# Minibinder edits against a Micromonospora oxidoreductase

The target is a nitroreductase family deazaflavin-dependent oxidoreductase from Micromonospora.

Target sequence: MDTMDPAEFNADVVERFRAGGGQVGGPLADTPLILVHHIGRRSGVERVVPLAYLSRPHGRFLIVAANGGSETHPAWYYNLKANPEVTVEVGTETFRVVARQLNAAERSALWPTIVEMAPAVGMFQSMTDRAIPVFVLTPQGRLGARCDTC

Starting minibinder: MEEKLSDYSQILYLFGDEGSYEDFEKRYEKFSKFLKKNPKKSEKLYKLLKKLRKKFKEIYDYFKQ

In silico complex, binder last:
């Protein structure tokens, strides 16, 4: 059996996203992708992670820190908690959002809907005792929108 | 929420900060072990896991062509 290349999947997604104006193509052609720029809480280094998002009213996004059902949160979870005002890329647009983790009541209310739209999230939750976090990303003023004084 | 995600899109929930074939295979092995220990729910979840493995392979092949 041929050994697969060690290329990073996420890096390939980001490269294709940027080259294709937010469209990766092929099997991922219809994927709602958001690139989240998160800042290392210790290093200060800005990193980019490509995530699937779920749409919410008023241009907001939900992202889910499933990390494949791992017992630990991904680093971008901690980075968003520490530095919640971040840059995102969706399609051809680049803009600022505030990331806020849903509290327990909010998560509980939305969880059935999240699993219906993304059954893999439900599977990954069953693999871990960690309550998989959900963030809501709220667009900030980039042309004098609601939070232009933040 | 307006649209159900495709099976391909759900691969993005597999990875955290980095994604590689080796990371997927390690997680696949761990999940397979978990399902063998918890048989009451295993058939539906195992089918989903196998589907995700197939979909990941299709994405990987597309990226590498």
């Amino acid at each position: 059996m041929d050994t697969m290349d060690p290329a990073e999947f996420n890096a390939d997604v980001v490269e294709r996203f940027r080259a294709g104006g937010g469209q990766v193509g092929g099997p991922l052609a219809d994927t709602p992708l958001i690139l989240v720029h998160h800042i290392g809480r210790r290093s200060g280094v800005e990193r980019v992670v490509p995530l699937a998002y779920l749409s919410r009213p008023h241009g907001r996004f939900l992202i889910v820190a499933a990390n494949g059902g791992s017992e630990t949160h991904p680093a971008w979870y901690y980075n968003l908690k520490a530095n919640p005002e971040v840059t995102v890329e969706v399609g051809t647009e680049t803009f600022r959002v505030v990331a806020r983790q849903l509290n327990a009541a909010e998560r509980s209310a939305l969880w059935p809907t999240i699993v219906e739209m993304a059954p893999a999230v439900g599977m990954f939750q069953s693999m871990t005792d960690r309550a998989i976090p959900v963030f809501v990303l709220t667009p900030q003023g980039r042309l004098g929108a609601r939070c232009d004084t933040c | 929420m307006e649209e159900k995600l495709s099976d391909y899109s759900q691969i993005l929930y597999l990875f955290g900060d980095e994604g590689s074939y080796e990371d997927f295979e390690k997680r696949y092995e761990k999940f397979s072990k978990f399902l063998k220990k918890n048989p009451k729910k295993s058939e539906k979840l195992y089918k989903l896991l196998k589907k995700l493995r197939k979909k990941f392979k299709e994405i990987y092949d597309y990226f590498k062509q």

All structures and binding effects described here, however plausible, are computed predictions, not measurements.

Mutant 1. Q10L replaces Gln10 in the binder's first helix, which rests against target Ala118 and Ala120 and hydrogen-bonds to the Ala120 backbone. The variant shows greatly reduced predicted binding compared with the starting design. No reliable bound arrangement emerges. Leucine cannot make that hydrogen bond, which may contribute.

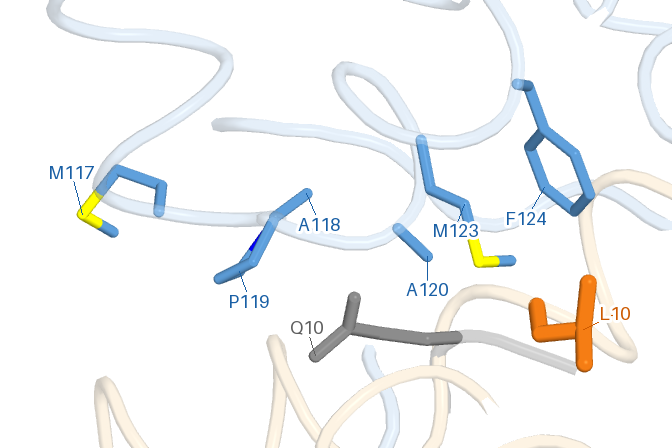
Q10L, with the old side chain in gray, the new one in orange and target residues, including Ala118 and Ala120, in blue. Only one of the repeated predictions is pictured each time, with dashes for its possible hydrogen bonds; the description keeps to bonds found in a majority of the models.

Mutant 2. Y60K changes Tyr60 in the third helix, which has no lasting target contact. Its predicted affinity is lower than the starting design's. The lysine forms a salt bridge with target Asp2 and touches Met4, but binder Asp17, Gly19 and Arg27 each lose a hydrogen bond, perhaps outweighing the gain.

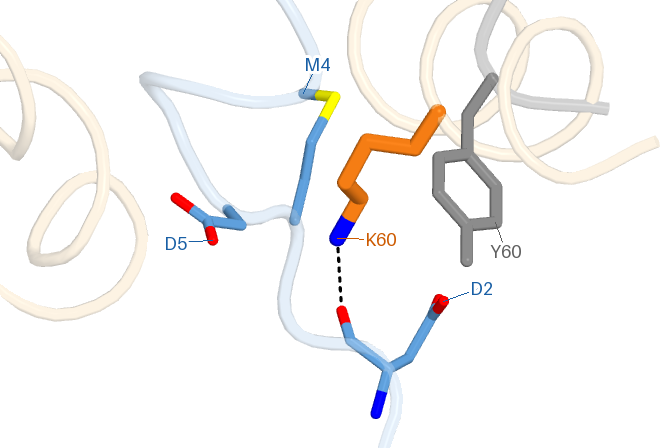
Y60K beside target Asp2, Met4 and Asp5.

Mutant 3. Consider D23E, at a second-helix aspartate that makes no consistent contact with the target. The edit is predicted to improve binding and becomes the current lead. Glutamate also stays clear of the target, although binder Ser20 gains hydrogen bonds to target Pro6. The effect is probably indirect, possibly because glutamate suits a helix better.

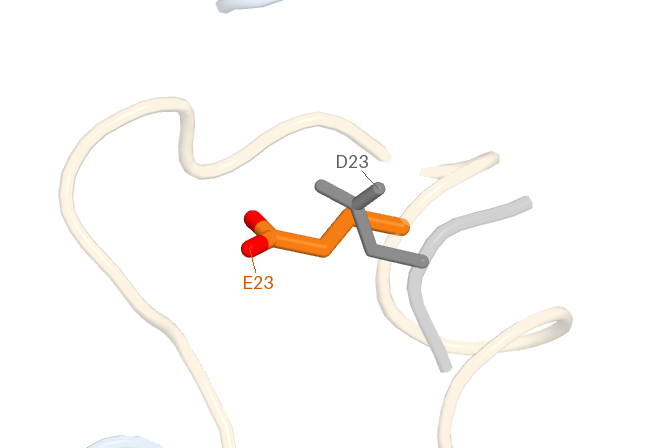
D23E, with no target residue near enough to draw.

Mutant 4. R27F replaces Arg27 in the second helix, which hydrogen-bonds to both the backbone and side chain of target Asn67. The edit weakens modelled binding relative to the current lead. Phenylalanine lies against target Met123, Phe124 and Met127 instead, and this nonpolar contact apparently cannot make up for the polar link.

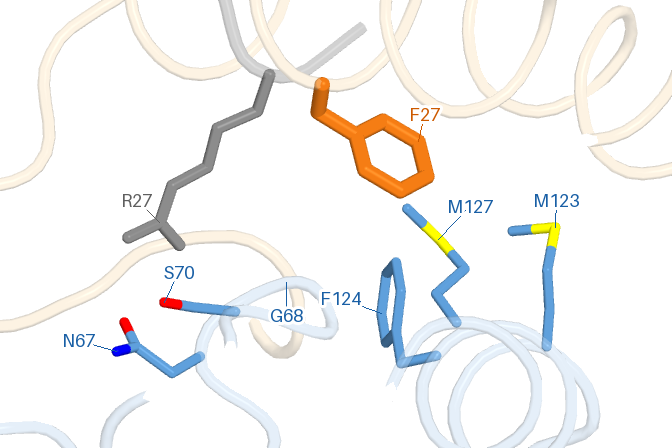
R27F among target Asn67, Met123, Phe124 and Met127.

Mutant 5. Q10W puts tryptophan in place of the glutamine that meets target Ala118 and Ala120. This variant shows much poorer computed binding than the current lead. The binder shifts, the new ring meets target Phe124, and binder Tyr13 loses target Ala52 and Ala118. The ring is probably too bulky for the glutamine's place.

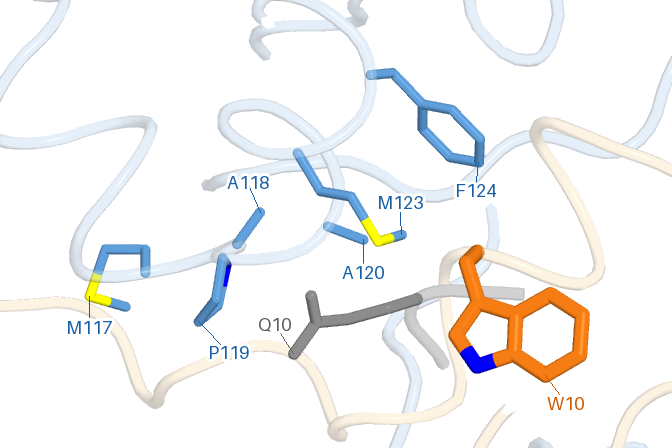
Q10W with target Ala118, Ala120 and Phe124.

Mutant 6. Q10N shortens the same glutamine, hydrogen-bonded to target Ala120, by one carbon. Predicted affinity is far below the current lead's. Asparagine keeps both alanine contacts and the bond, while binder Gly19 loses its backbone bonds to target Phe9 and Asn10. A shorter reach may pull the binder out of register, suggesting that the site needs glutamine's length as well as its amide.

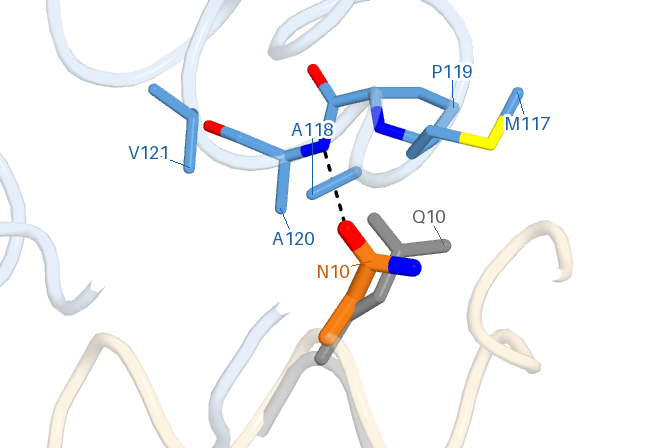
Q10N beside target Ala118 and Ala120.

Mutant 7. Consider Y8R, at a first-helix tyrosine lying against target Pro27. It is expected to worsen binding sharply. Arginine still touches Pro27, though binder Gly19 and Ser20 lose hydrogen bonds. Aromatic rings stack well on proline, and a flexible, charged chain is likely a poor substitute.

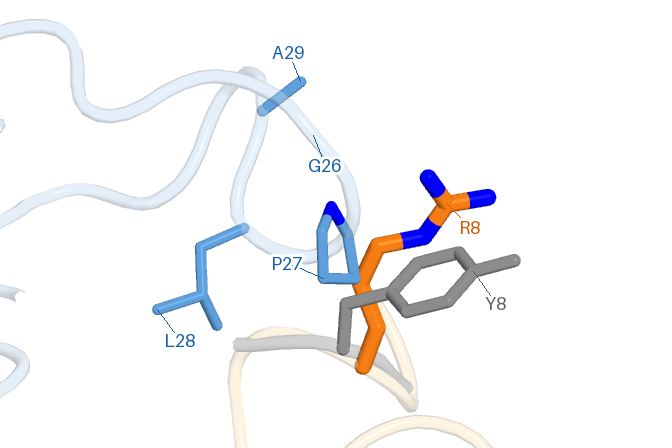
Y8R next to target Gly26, Pro27 and Leu28.

Mutant 8. F63L alters Phe63 in the third helix, which touches target Phe9, Asp12, Val13, Arg16 and Val24. The edit leaves predicted binding about the same, and the current lead stays. Leucine gives up the valines but keeps the rest, including a backbone hydrogen bond to Arg16. A smaller hydrophobic residue seems sufficient.

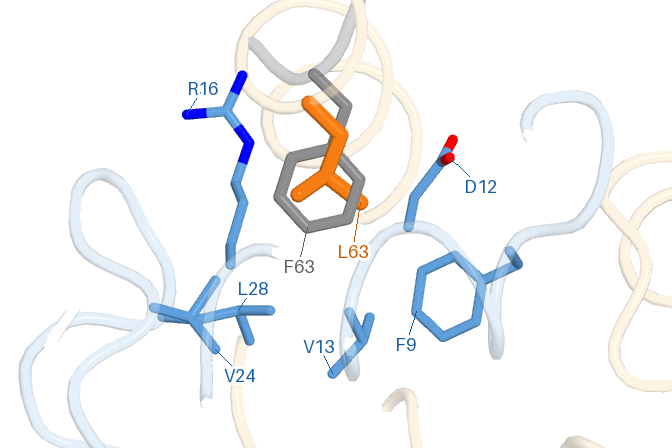
F63L among target Phe9, Asp12, Val13, Arg16 and Val24.

Mutant 9. D17N removes the charge from Asp17, in the loop after the first helix, which touches target Pro74 and hydrogen-bonds to the Ala75 and Trp76 backbone. The variant shows greatly reduced binding in the prediction. Asparagine leaves that site for target Asn67. Backbone NH groups at the start of a helix favor a negative charge, which probably explains why a similar shape is not enough.

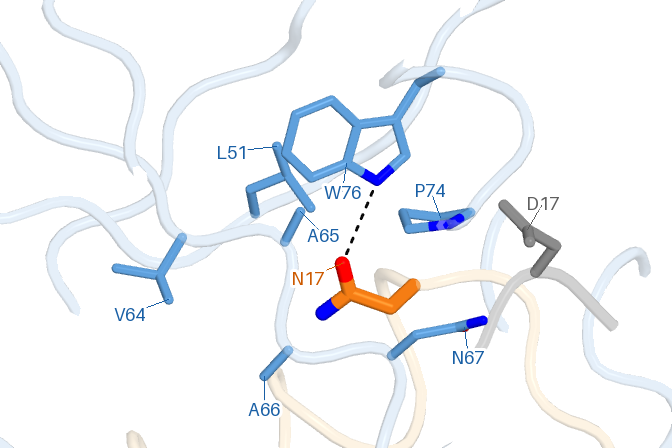
D17N near target Asn67, Pro74 and Trp76, with the old binder laid onto the new pose.

Mutant 10. F63R puts arginine in place of the phenylalanine nestled among target Phe9, Val13, Arg16 and Val24. Its computed affinity is lower than the current lead's. Arginine abandons the patch for a salt bridge with target Asp5. Since leucine is tolerated, the likely cost is the loss of hydrophobic packing.

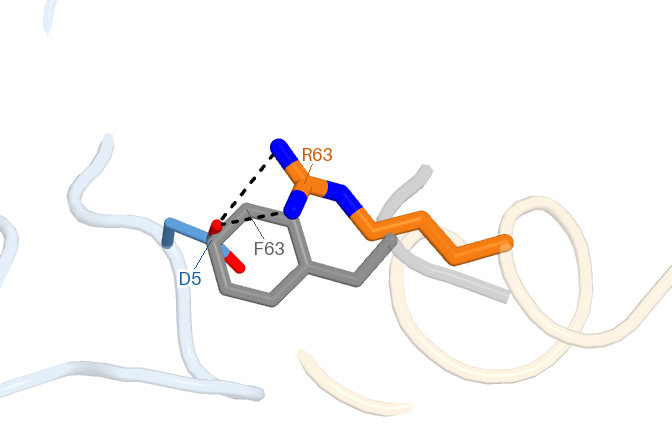
F63R and target Asp5, with the old binder laid onto the new pose.

Mutant 11. Consider R27Q, at the arginine that hydrogen-bonds to target Asn67. It is predicted to leave binding roughly as it is and is not carried forward. Glutamine keeps the bond to the Asn67 backbone, which phenylalanine cannot make. That bond appears to matter more than the positive charge.

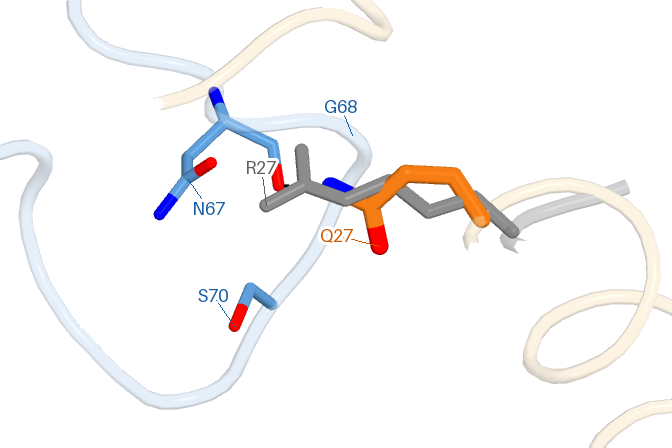
R27Q beside target Asn67, Gly68 and Ser70.

Mutant 12. Y13S trims Tyr13 in the first helix, which is surrounded by target Ala52, Val64, Ala66, Ala118, Val121 and Phe124. The edit severely weakens predicted binding. The binder finds no dependable placement, presumably because serine leaves this hydrophobic pocket empty.

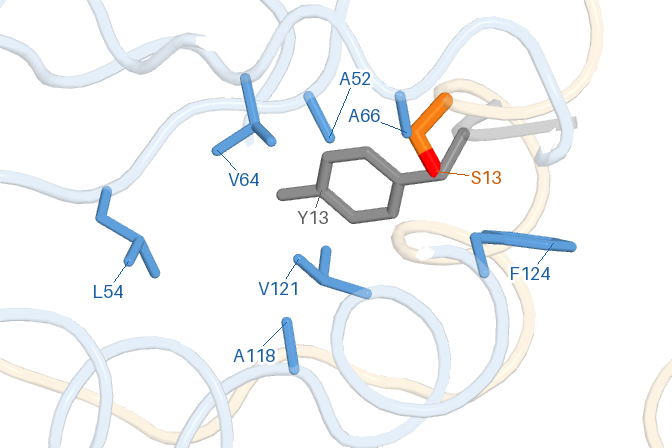
Y13S among target Ala52, Val64, Ala66, Ala118, Val121 and Phe124.

Mutant 13. L14G removes the side chain of Leu14, which ends the first helix, touches target Phe124 and shares a backbone hydrogen bond with Gly68. The variant shows far weaker modelled binding. Glycine only grazes those two residues. It probably both sacrifices packing and loosens the helix end.

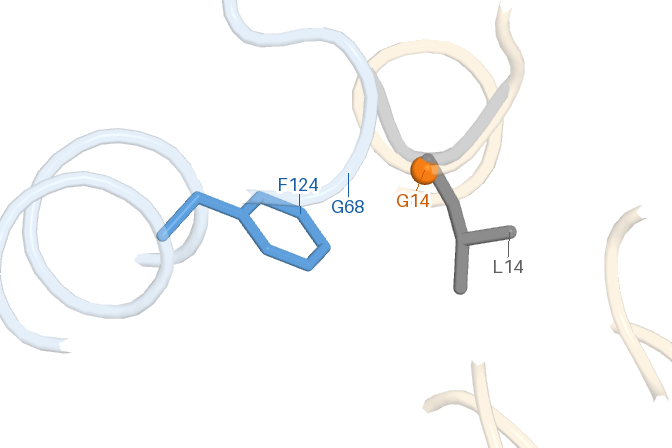
L14G beside target Gly68 and Phe124.

Mutant 14. L49T changes Leu49 in the third helix, which rests on target Met123. Expected affinity is much lower than the current lead's. Threonine still reaches Met123, so the local contacts do not explain the drop. A small, polar, beta-branched residue may unsettle the helix.

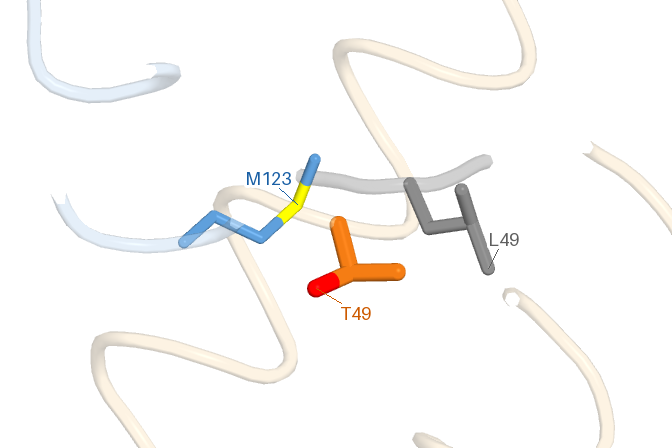
L49T next to target Met123.

Mutant 15. Consider L45Y, at another third-helix leucine touching target Met123. It is predicted to improve binding, and D23E/L45Y becomes the current lead. Tyrosine retains Met123 and adds target Gly122 and Ser126. The larger ring likely helps by covering more of this target helix.

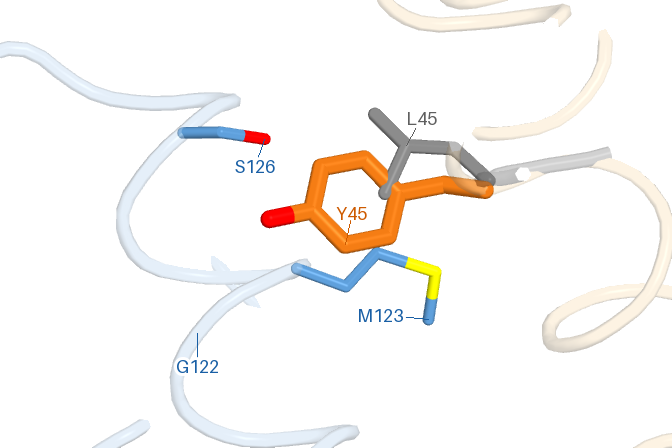
L45Y with target Gly122, Met123 and Ser126.

Mutant 16. F34Y adds a hydroxyl to Phe34 in the second helix, which lies against target Met127. The edit leaves computed binding essentially unchanged and is not kept. Tyrosine makes the same contact, and its hydroxyl finds no evident partner.

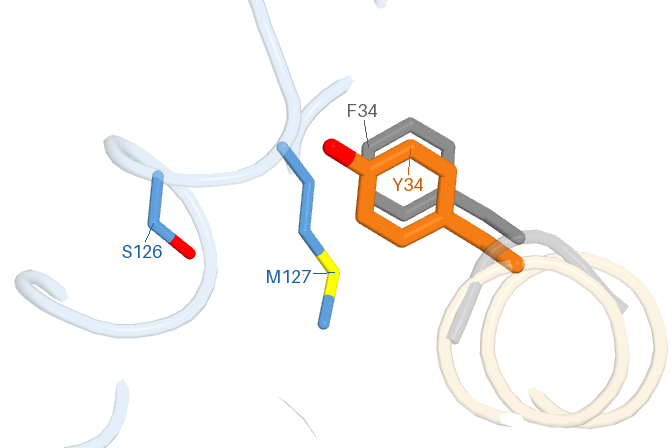
F34Y beside target Ser126 and Met127.

Mutant 17. L14F enlarges the leucine that meets target Phe124. The variant shows improved predicted binding and joins D23E and L45Y in the current lead. The new ring also rests on Phe124, while binder Phe31 trades that residue for target Met123, and binder Lys30 reaches target Met127. Taken with the glycine result, this suggests that the position rewards hydrophobic bulk.

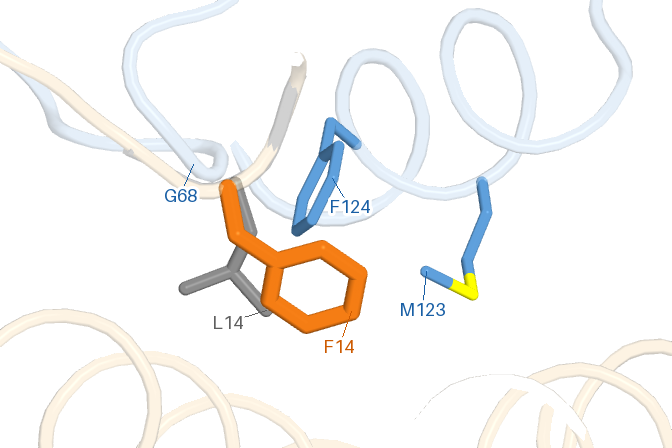
L14F with target Gly68, Met123 and Phe124.

Mutant 18. K30P replaces Lys30, the second-helix residue now touching target Met127. Its modelled affinity falls far below the current lead's. Proline makes no lasting target contact, and binder Phe31 loses target Met123. Lacking a backbone NH, proline probably distorts the helix.

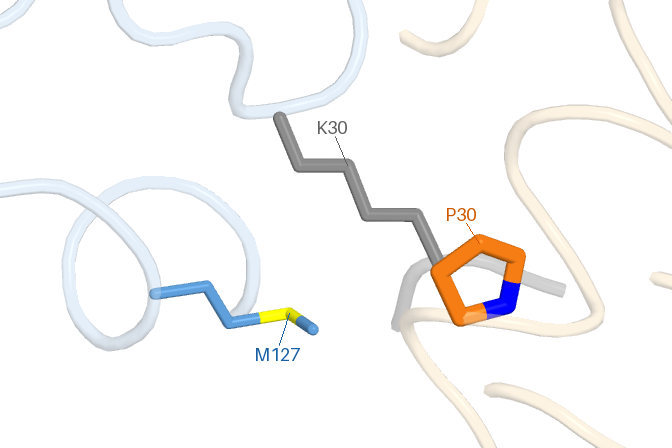
K30P near target Met127.

Mutant 19. Consider D17Y, at the loop aspartate that touches target Pro74 and hydrogen-bonds to the Ala75 backbone. It is predicted to worsen binding greatly. Tyrosine lies against target Pro6, Asn67 and Gly68 instead. Like asparagine, it leaves the original site, consistent with a need for a small, negatively charged group.

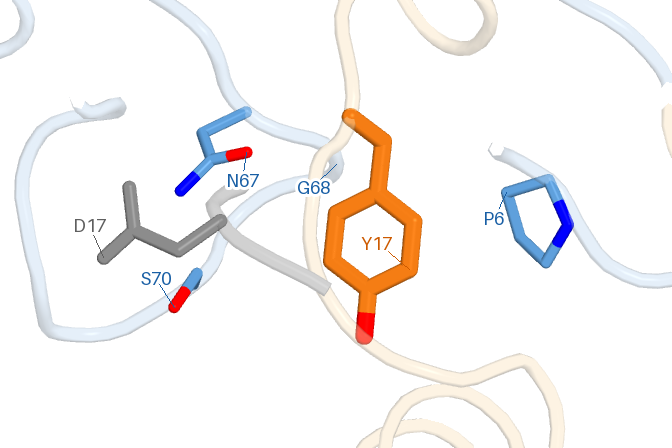
D17Y near target Pro6, Asn67 and Gly68, with the old binder laid onto the new pose.

The best design overall is L14F/D23E/L45Y, which has a confidently modelled interface and is predicted to bind far better than the starting design.

Final sequence: MEEKLSDYSQILYFFGDEGSYEEFEKRYEKFSKFLKKNPKKSEKYYKLLKKLRKKFKEIYDYFKQ

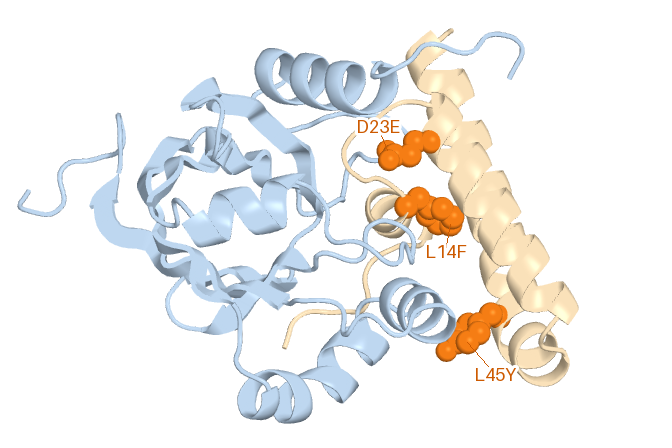
The final complex, with the target in pale blue, the binder in pale orange and the changed side chains as orange spheres.

The predictions favor a binder anchored by its first helix and the following loop. Tyr13 fills the target pocket around Ala52, Val64 and Phe124, with an aromatic residue at binder position 14 beside it. Binder Tyr8 covers target Pro27. Two polar binder residues tolerate none of the replacements tried: Gln10 at the target's Ala120 backbone and Asp17 at its Ala75 backbone.

Along the target helix from Gly122 to Met127, the predictions favor large side chains, with tyrosine at binder position 45, leucine at 49 and either phenylalanine or tyrosine at 34. Binder position 27 suits a hydrogen-bond donor for target Asn67, either arginine or glutamine, and 63 suits phenylalanine or leucine against target Phe9. Away from the interface, glutamate is preferred to aspartate at 23.

The edits to avoid are those that shrink the first helix's hydrophobic anchors, put proline or glycine into the helices, or trade nonpolar side chains for salt bridges to the target's N-terminal aspartates.